Q: The target is ribulose-phosphate 3-epimerase from the Parcubacteria group, with the sequence MIEIIPAIMPKSLEDLMEKTKLFVGVVPMVQLDLMDGVFVPERTWPYDYHGEEQVAQMTQGGGLPFWKEIGFELDLMVDRPERTLERWLALSPKRIIFHVESTDRMASILEALAKYHGYVEVGLALDTSTPNEMLIPYLEARSAEGNPLVQFVQCMGIARIGYQGEPFDDRAIAKLKQLRERYPELVLSVDGGVNFDSAGKLVAAGVNRLVSGSAILGSGDVRDAITRLEAIAQDVGAR

The starting minibinder is DDERIEFVKNFLSLFKEEVEKIRASGEDIEKNIQKAKDEYSHRLKILIILAFPDIAGFVDEIAEFLFELPIQ

Modelled complex:
Amino acid sequence: MIEIIPAIMPKSLEDLMEKTKLFVGVVPMVQLDLMDGVFVPERTWPYDYHGEEQVAQMTQGGGLPFWKEIGFELDLMVDRPERTLERWLALSPKRIIFHVESTDRMASILEALAKYHGYVEVGLALDTSTPNEMLIPYLEARSAEGNPLVQFVQCMGIARIGYQGEPFDDRAIAKLKQLRERYPELVLSVDGGVNFDSAGKLVAAGVNRLVSGSAILGSGDVRDAITRLEAIAQDVGAR
Amino acid sequence: DDERIEFVKNFLSLFKEEVEKIRASGEDIEKNIQKAKDEYSHRLKILIILAFPDIAGFVDEIAEFLFELPIQ
């Protein structure tokens, strides 16, 4: 019903492994927040010292750490992500997310991804300040086979993308409600500012996926934090 | 092309090794083999589409055929 997705902001390959390991056997999916220092000021793996070599080895067969045990959605906080699209696909993600603000080539990206329909879910993310109307052409686009090119939307819940622990931006609530009203069946995810205080109103606004970083990783007990978020989501969803 | 074929053979060999590990564990063997097959199949399909985009429309059939072949 409602999916709880831990967000990992990996500072290095070692950090990626340590944090992902916490979730193996706990949830089926984690989000990797991938930041290039250009689209957002912060950098994560693989934009650290050894990251390029490490990701190249993964693409040649090894895959992401724990890929056999846990699924990944890649949140590409990366400028002009079309330039590295093959890299990300070679990591065999379950989901890949593009920020609508990150490129002027979004239509080309979505067209190139059409052949992965049914194997990789494609999502578009947008900032709290970006009007939902920017999504409309992409959400309504179809492949030659008639399939939607975009399978879900991630609304950012914080104004300062790329930082953990930022306060929730209530503009996300109105944006989620508007998208739900226009697209009753659209899968909606929210990332940024998702915690025990905000989760209930996000579910009430029509979200299907709660992406949460610091509320889970900072809790000291990731299983307990996830169980608490699930309980909040289940209580609201039962209504 | 030979490098691409060798990659697929090596990938299937890794799956075979995983199956043998699961059998040696003795724990939920049939369920765990199916789970491993699902994950290896997912990754293989994406890598086939990436390497051979012209045959993307046949990737399900190709993967099913490759995973049904006798391993060794």

A: All structures and binding outcomes here are computed predictions, not measurements.

Q: How does the E17K variant fare compared with the starting design?

A: It is predicted to fare better and becomes the template. Neither Glu17 nor Lys17, in the binder's first helix, makes steady contact with the target. Elsewhere, binder Arg4 gains a salt bridge to target Glu86, while binder Glu39 loses one to target Lys94. Any benefit of the charge reversal seems indirect.

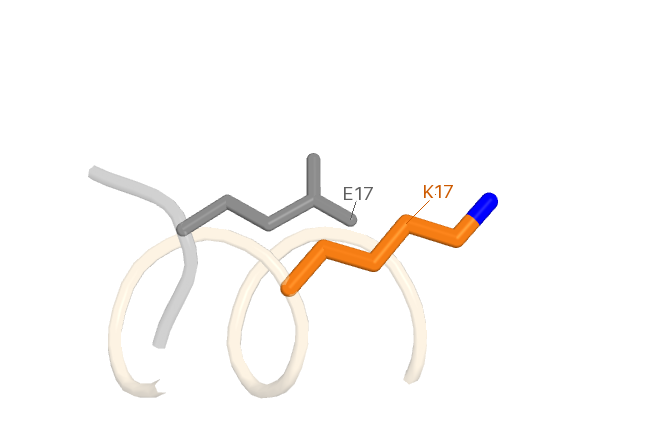
E17K is shown with no target residue near enough to draw; close-ups colour old side chains gray, new ones orange and target residues blue. The close-ups each come from a single predicted structure, whose polar contacts are dashed; some don't hold up in repeat predictions, and the text doesn't count them.

Q: Suppose L50A were introduced. What would happen to binding?

A: It would probably weaken, so the template stays. Leu50, in the binder's second helix, rests against target Glu86 and Ala90, whereas alanine only grazes target Tyr116. The salt bridge from binder Arg4 also disappears. Leucine's nonpolar bulk likely fills space that a methyl group cannot.

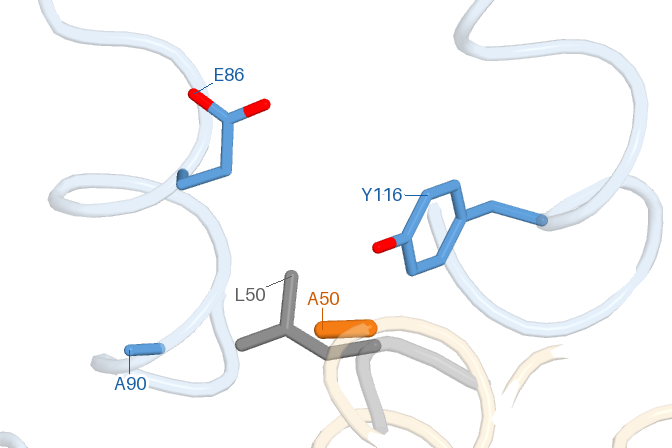
L50A is shown with target Glu86, Ala90 and Tyr116.

Q: If the template acquires E18V/K45E/I46R, which direction would binding move?

A: Sharply downward, most likely, with no reliable bound arrangement. In the template, binder Glu18 pairs with target Lys68, Lys45 lies against target Tyr119, and Ile46 nestles among target Ser92, Tyr116 and Val120. Losing a salt bridge or forcing charge into that largely nonpolar patch could each hurt, but their effects cannot be separated.

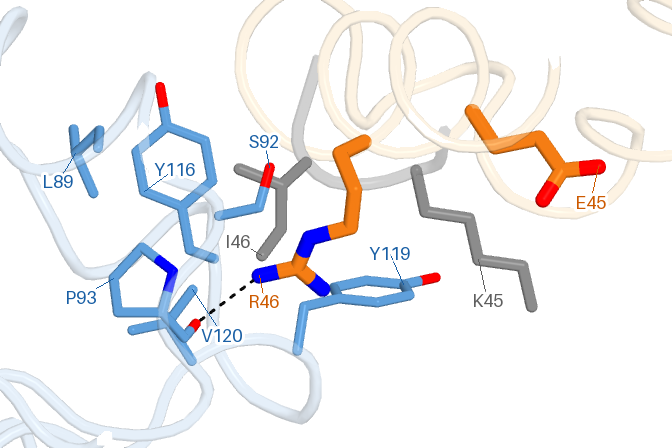
I46R and K45E are shown with target Leu89, Ser92, Pro93, Tyr116, Tyr119 and Val120.

Q: How would you describe the impact of F11L/L47M/V59L?

A: Strongly negative, most likely. Binder Phe11 leans on target Trp67, a contact leucine loses. Met47 and Leu59 keep their predecessors' partners, target Ala90 and Tyr119. Binder Asn10 and Leu14 also let go of target Gln60 and Gly61. The first helix may sit less well, though no single substitution can be blamed.

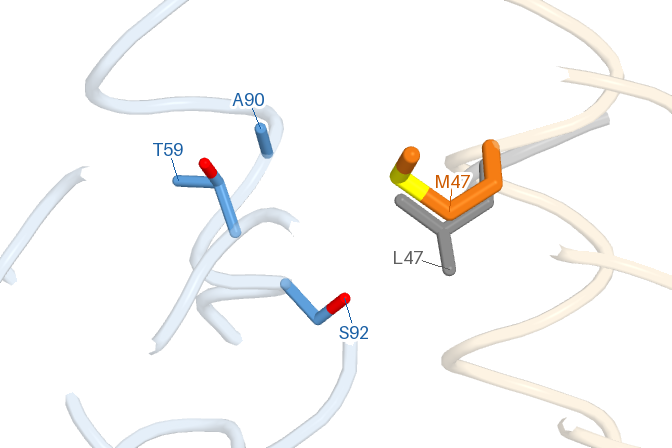
L47M is shown with target Thr59, Ala90 and Ser92.

Q: How does R43T fare against the template?

A: About equally, by prediction, and it is not kept. Arg43, in the binder's second helix, hydrogen-bonds to the backbone of target Gly61 and touches Trp67 and Ser92. Threonine retains only the Ser92 contact, so arginine's long reach appears dispensable.

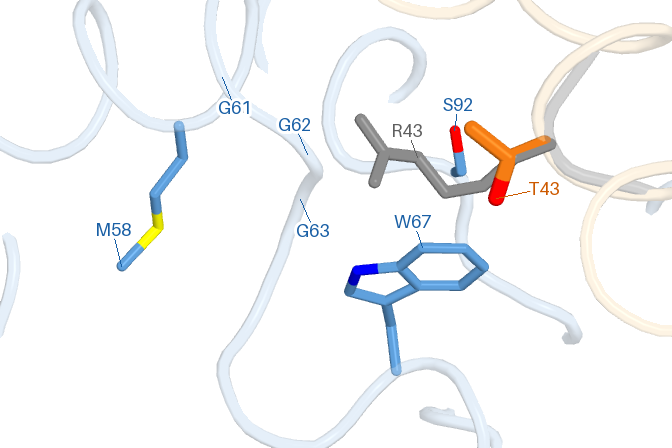
R43T is shown with target Met58, Gly61, Gly62, Gly63, Trp67 and Ser92.

Q: Suppose H42D/R43S/L47E were introduced. What would happen?

A: Binding would probably weaken greatly, and the model cannot place the binder with confidence. Binder His42 had touched target Lys94 and hydrogen-bonded to the Tyr119 backbone, while Leu47 covered target Ala90. Since threonine is tolerated at binder position 43, the new carboxylates, which are costly to bury, are plausible but unproven culprits.

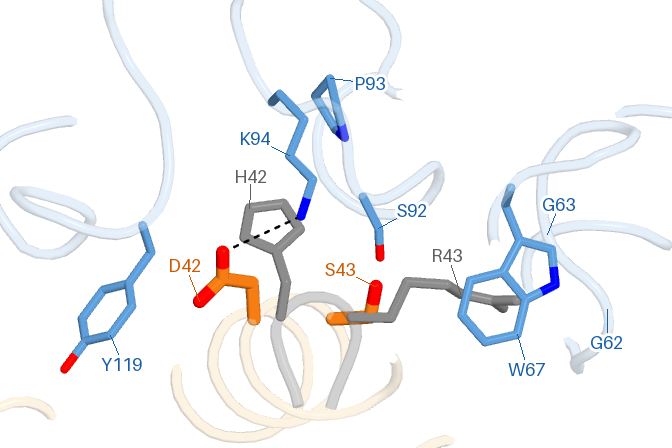
R43S and H42D are shown with target Gly62, Gly63, Trp67, Ser92, Pro93, Lys94 and Tyr119.

Q: With E3D/R43Y/L50D, which way would binding move?

A: Far downward, most likely, again without a trustworthy pose. Binder Glu3 only brushes target Gln60. Aspartate at 50 would replace useful leucine bulk with negative charge near target Glu86, and a rigid tyrosine at 43 might crowd the target's glycine loop. Either could contribute.

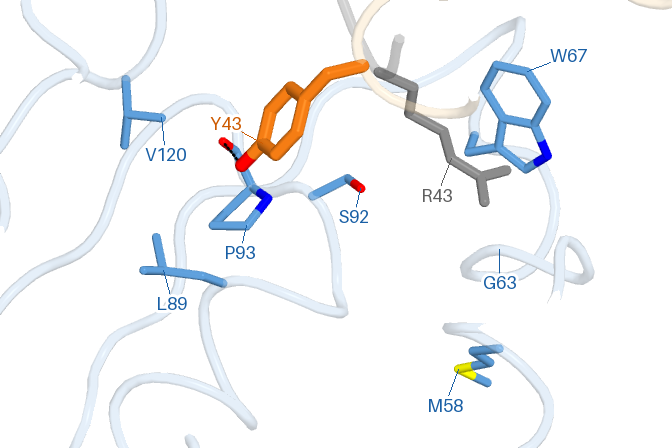
R43Y is shown with target Met58, Gly63, Trp67, Leu89, Ser92, Pro93 and Val120.

Q: What is the impact of F7Q/F11I/F58Q?

A: Positive, most likely, and this becomes the template. Binder Gln7 keeps phenylalanine's contacts with target Thr59 and Gln60 but loses Ala90. Ile11 gives up target Trp67 and just skims Gly61, while binder loop position 58 has no steady contact either way. Binder His42 gains hydrogen bonds to the backbone of target Ser92 and Pro93. Shedding aromatic bulk may let the helices settle better, but the credit belongs to the set.

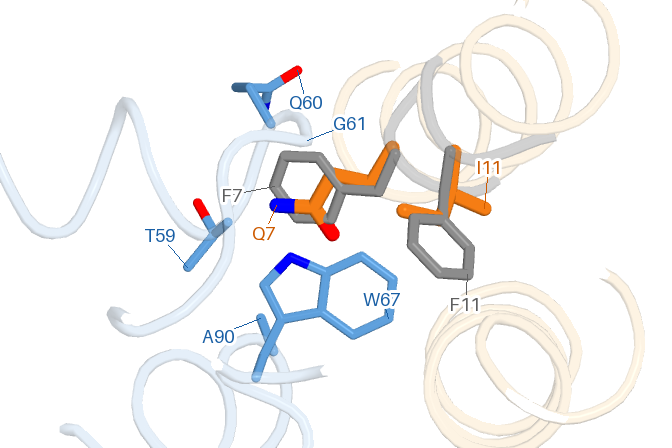
F7Q and F11I are shown with target Thr59, Gln60, Gly61, Trp67 and Ala90.

Q: How does R4H/E6Q/L14D compare with this template?

A: It is predicted to fare about equally, so the template stands. In the binder's first helix, His4 replaces the salt bridge to target Glu86 with a hydrogen bond. Position 6 still grazes target Gln60, and Asp14 loses most of leucine's contact with target Gly61. This helix seems to tolerate some variation.

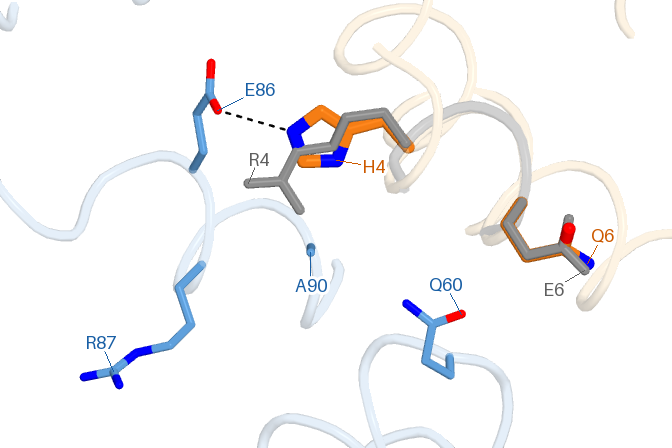
R4H and E6Q are shown with target Gln60, Glu86, Arg87 and Ala90.

Q: Suppose R4H were introduced alone?

A: Probably little would change, and it is not adopted. Binder His4 again hydrogen-bonds to target Glu86, suggesting that a polar partner can stand in for a full positive charge.

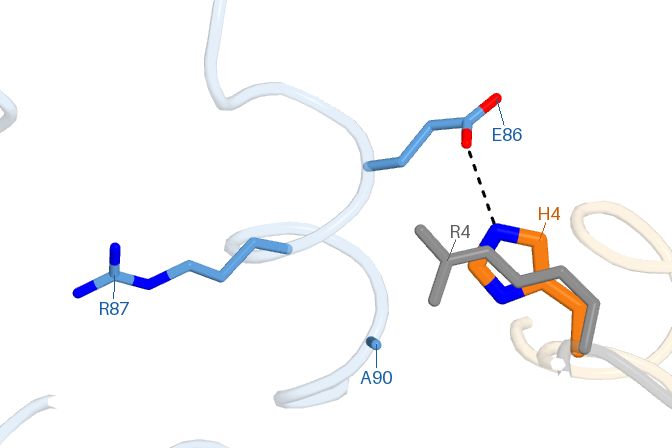
R4H is shown with target Glu86, Arg87 and Ala90.

Q: If the template acquires E68Q, where would binding go?

A: Probably nowhere, so Glu68 stays. This position in the binder's third helix has no steady target contact before or after, and its charge appears unimportant.

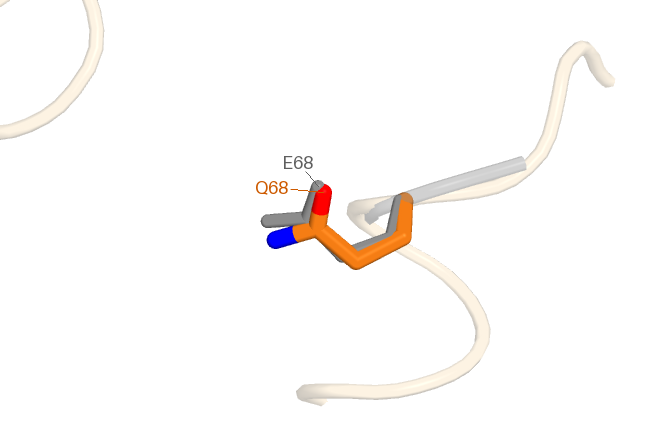
E68Q is shown with no target residue close enough to draw.

Q: How would you describe the impact of R4E/H42W/K45W?

A: Severely negative, most likely. Binder Glu4 faces target Glu86, turning attraction into repulsion. Trp42 keeps the hydrogen bond to the target's Ser92 backbone but loses that to Pro93, and Trp45 touches target Tyr119 as lysine did. Both charge and bulk may be responsible.

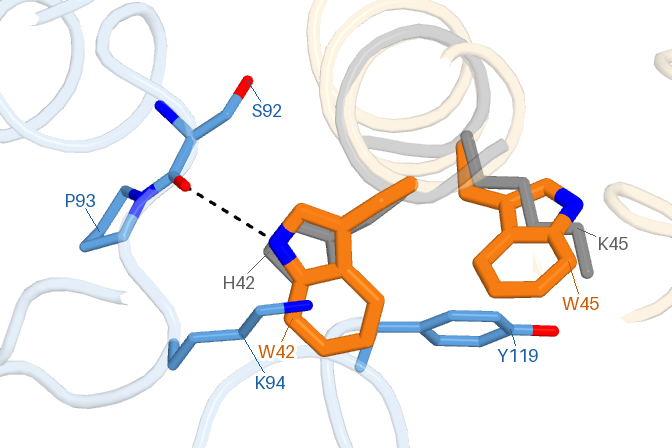
H42W and K45W are shown with target Ser92, Pro93, Lys94 and Tyr119.

Q: How does R4H/V59A/L69K fare?

A: About equally in the prediction, leaving the template unchanged. Binder His4 hydrogen-bonds to target Glu86, Ala59 nearly loses valine's contact with target Tyr119, and position 69 remains without a steady partner. The valine contact, from the binder's third helix, looks secondary.

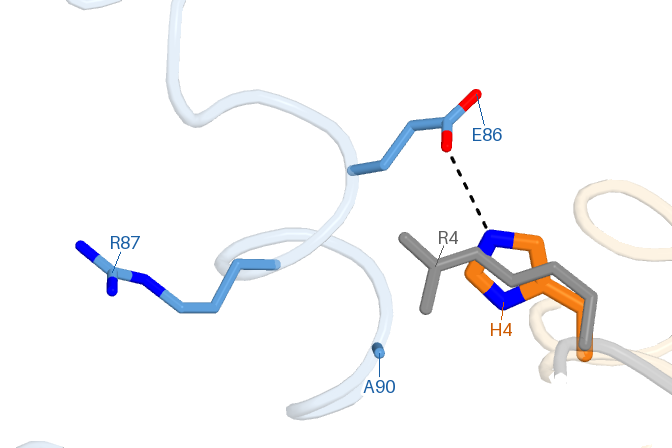
R4H is shown with target Glu86, Arg87 and Ala90.

Q: What would happen with L69K alone?

A: Probably very little, and it is not kept. Neither side chain at this binder loop position engages the target steadily, which may be why charge is tolerated.

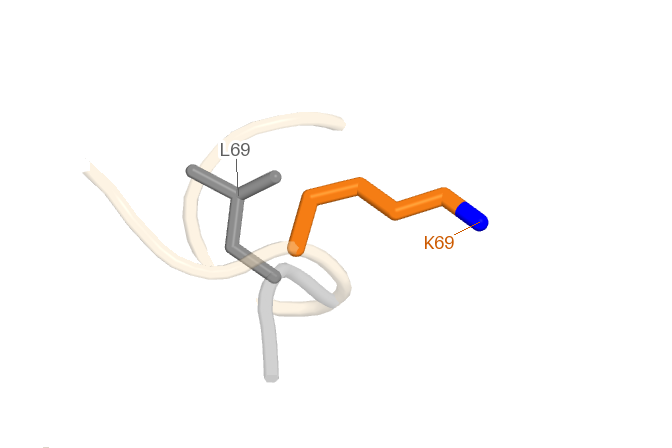
L69K is shown with no target residue in drawing range.

Q: Which direction would F52L move binding?

A: It most likely stays flat, so Phe52 remains. This binder loop residue follows the second helix, but neither its ring nor leucine makes lasting target contact.

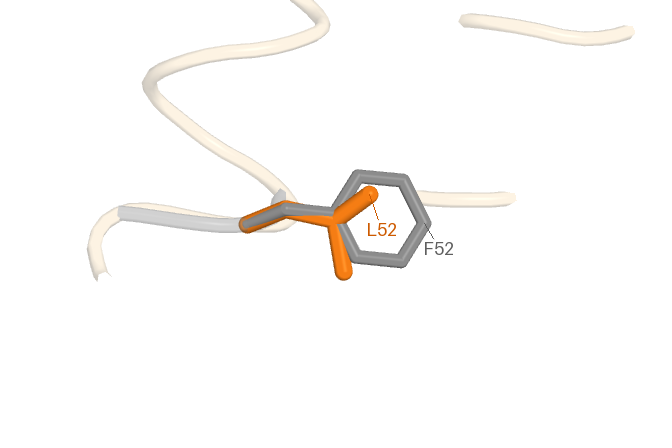
F52L is shown with no target residue nearby to draw.

Q: What is the impact of I11F/R43M/L50R?

A: Negative, most likely, so it is set aside. Binder Phe11 regains target Trp67, and Arg50 forms a salt bridge with target Glu86 while touching Leu89, Ala90 and Tyr116. However, Met43 cannot make arginine's hydrogen bonds to the target backbone, and binder Asn10 and Leu14 lose target Gln60 and Gly61. The new contacts apparently fail to compensate, though the cause is not isolated.

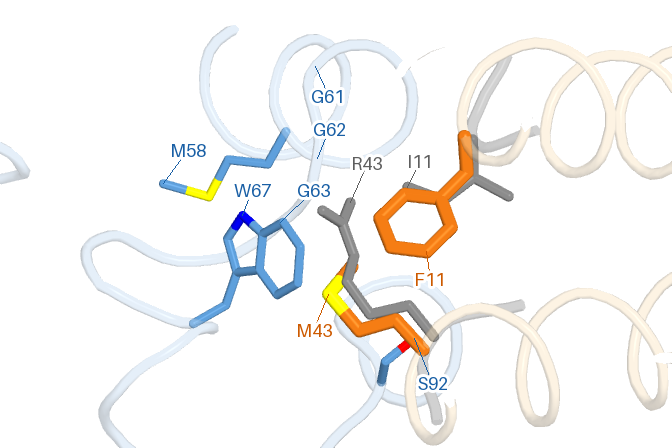
R43M and I11F are shown with target Met58, Gly61, Gly62, Gly63, Trp67 and Ser92.

Q: Which design is best overall?

A: The one carrying E17K and F7Q/F11I/F58Q, which has a confidently modelled interface and is predicted to bind far better than the start: DDERIEQVKNILSLFKKEVEKIRASGEDIEKNIQKAKDEYSHRLKILIILAFPDIAGQVDEIAEFLFELPIQ

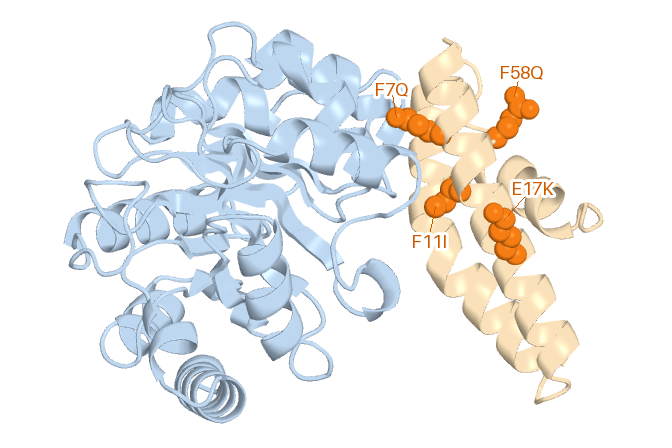
The final complex shows the target in pale blue and the binder in pale orange, with side chains that differ from the start as orange spheres.

Q: What does this target want from a binder?

A: The predictions favor a second helix with nonpolar Ile46, Leu47, Ile49 and Leu50 covering the target around Ala90, Tyr116 and Tyr119, and His42 hydrogen-bonding to the target backbone at Ser92 and Pro93. Of these, only Leu50 has support from a lone substitution. Binder position 43 accepts arginine or threonine.

In the first helix, they favor arginine or histidine at 4, facing target Glu86, and retain Asn10 beside target Gln60 and Glu18 beside target Lys68. Lys17 is favored despite lacking steady contact, as are Gln7, Ile11 and Gln58 together.

They disfavor shrinking Leu50 to alanine and, on evidence from combined substitutions only, charge at binder positions 46, 47 or 50, acid at 4 or 42, and paired tryptophans at 42 and 45. Extra contacts alone do not ensure better predicted binding.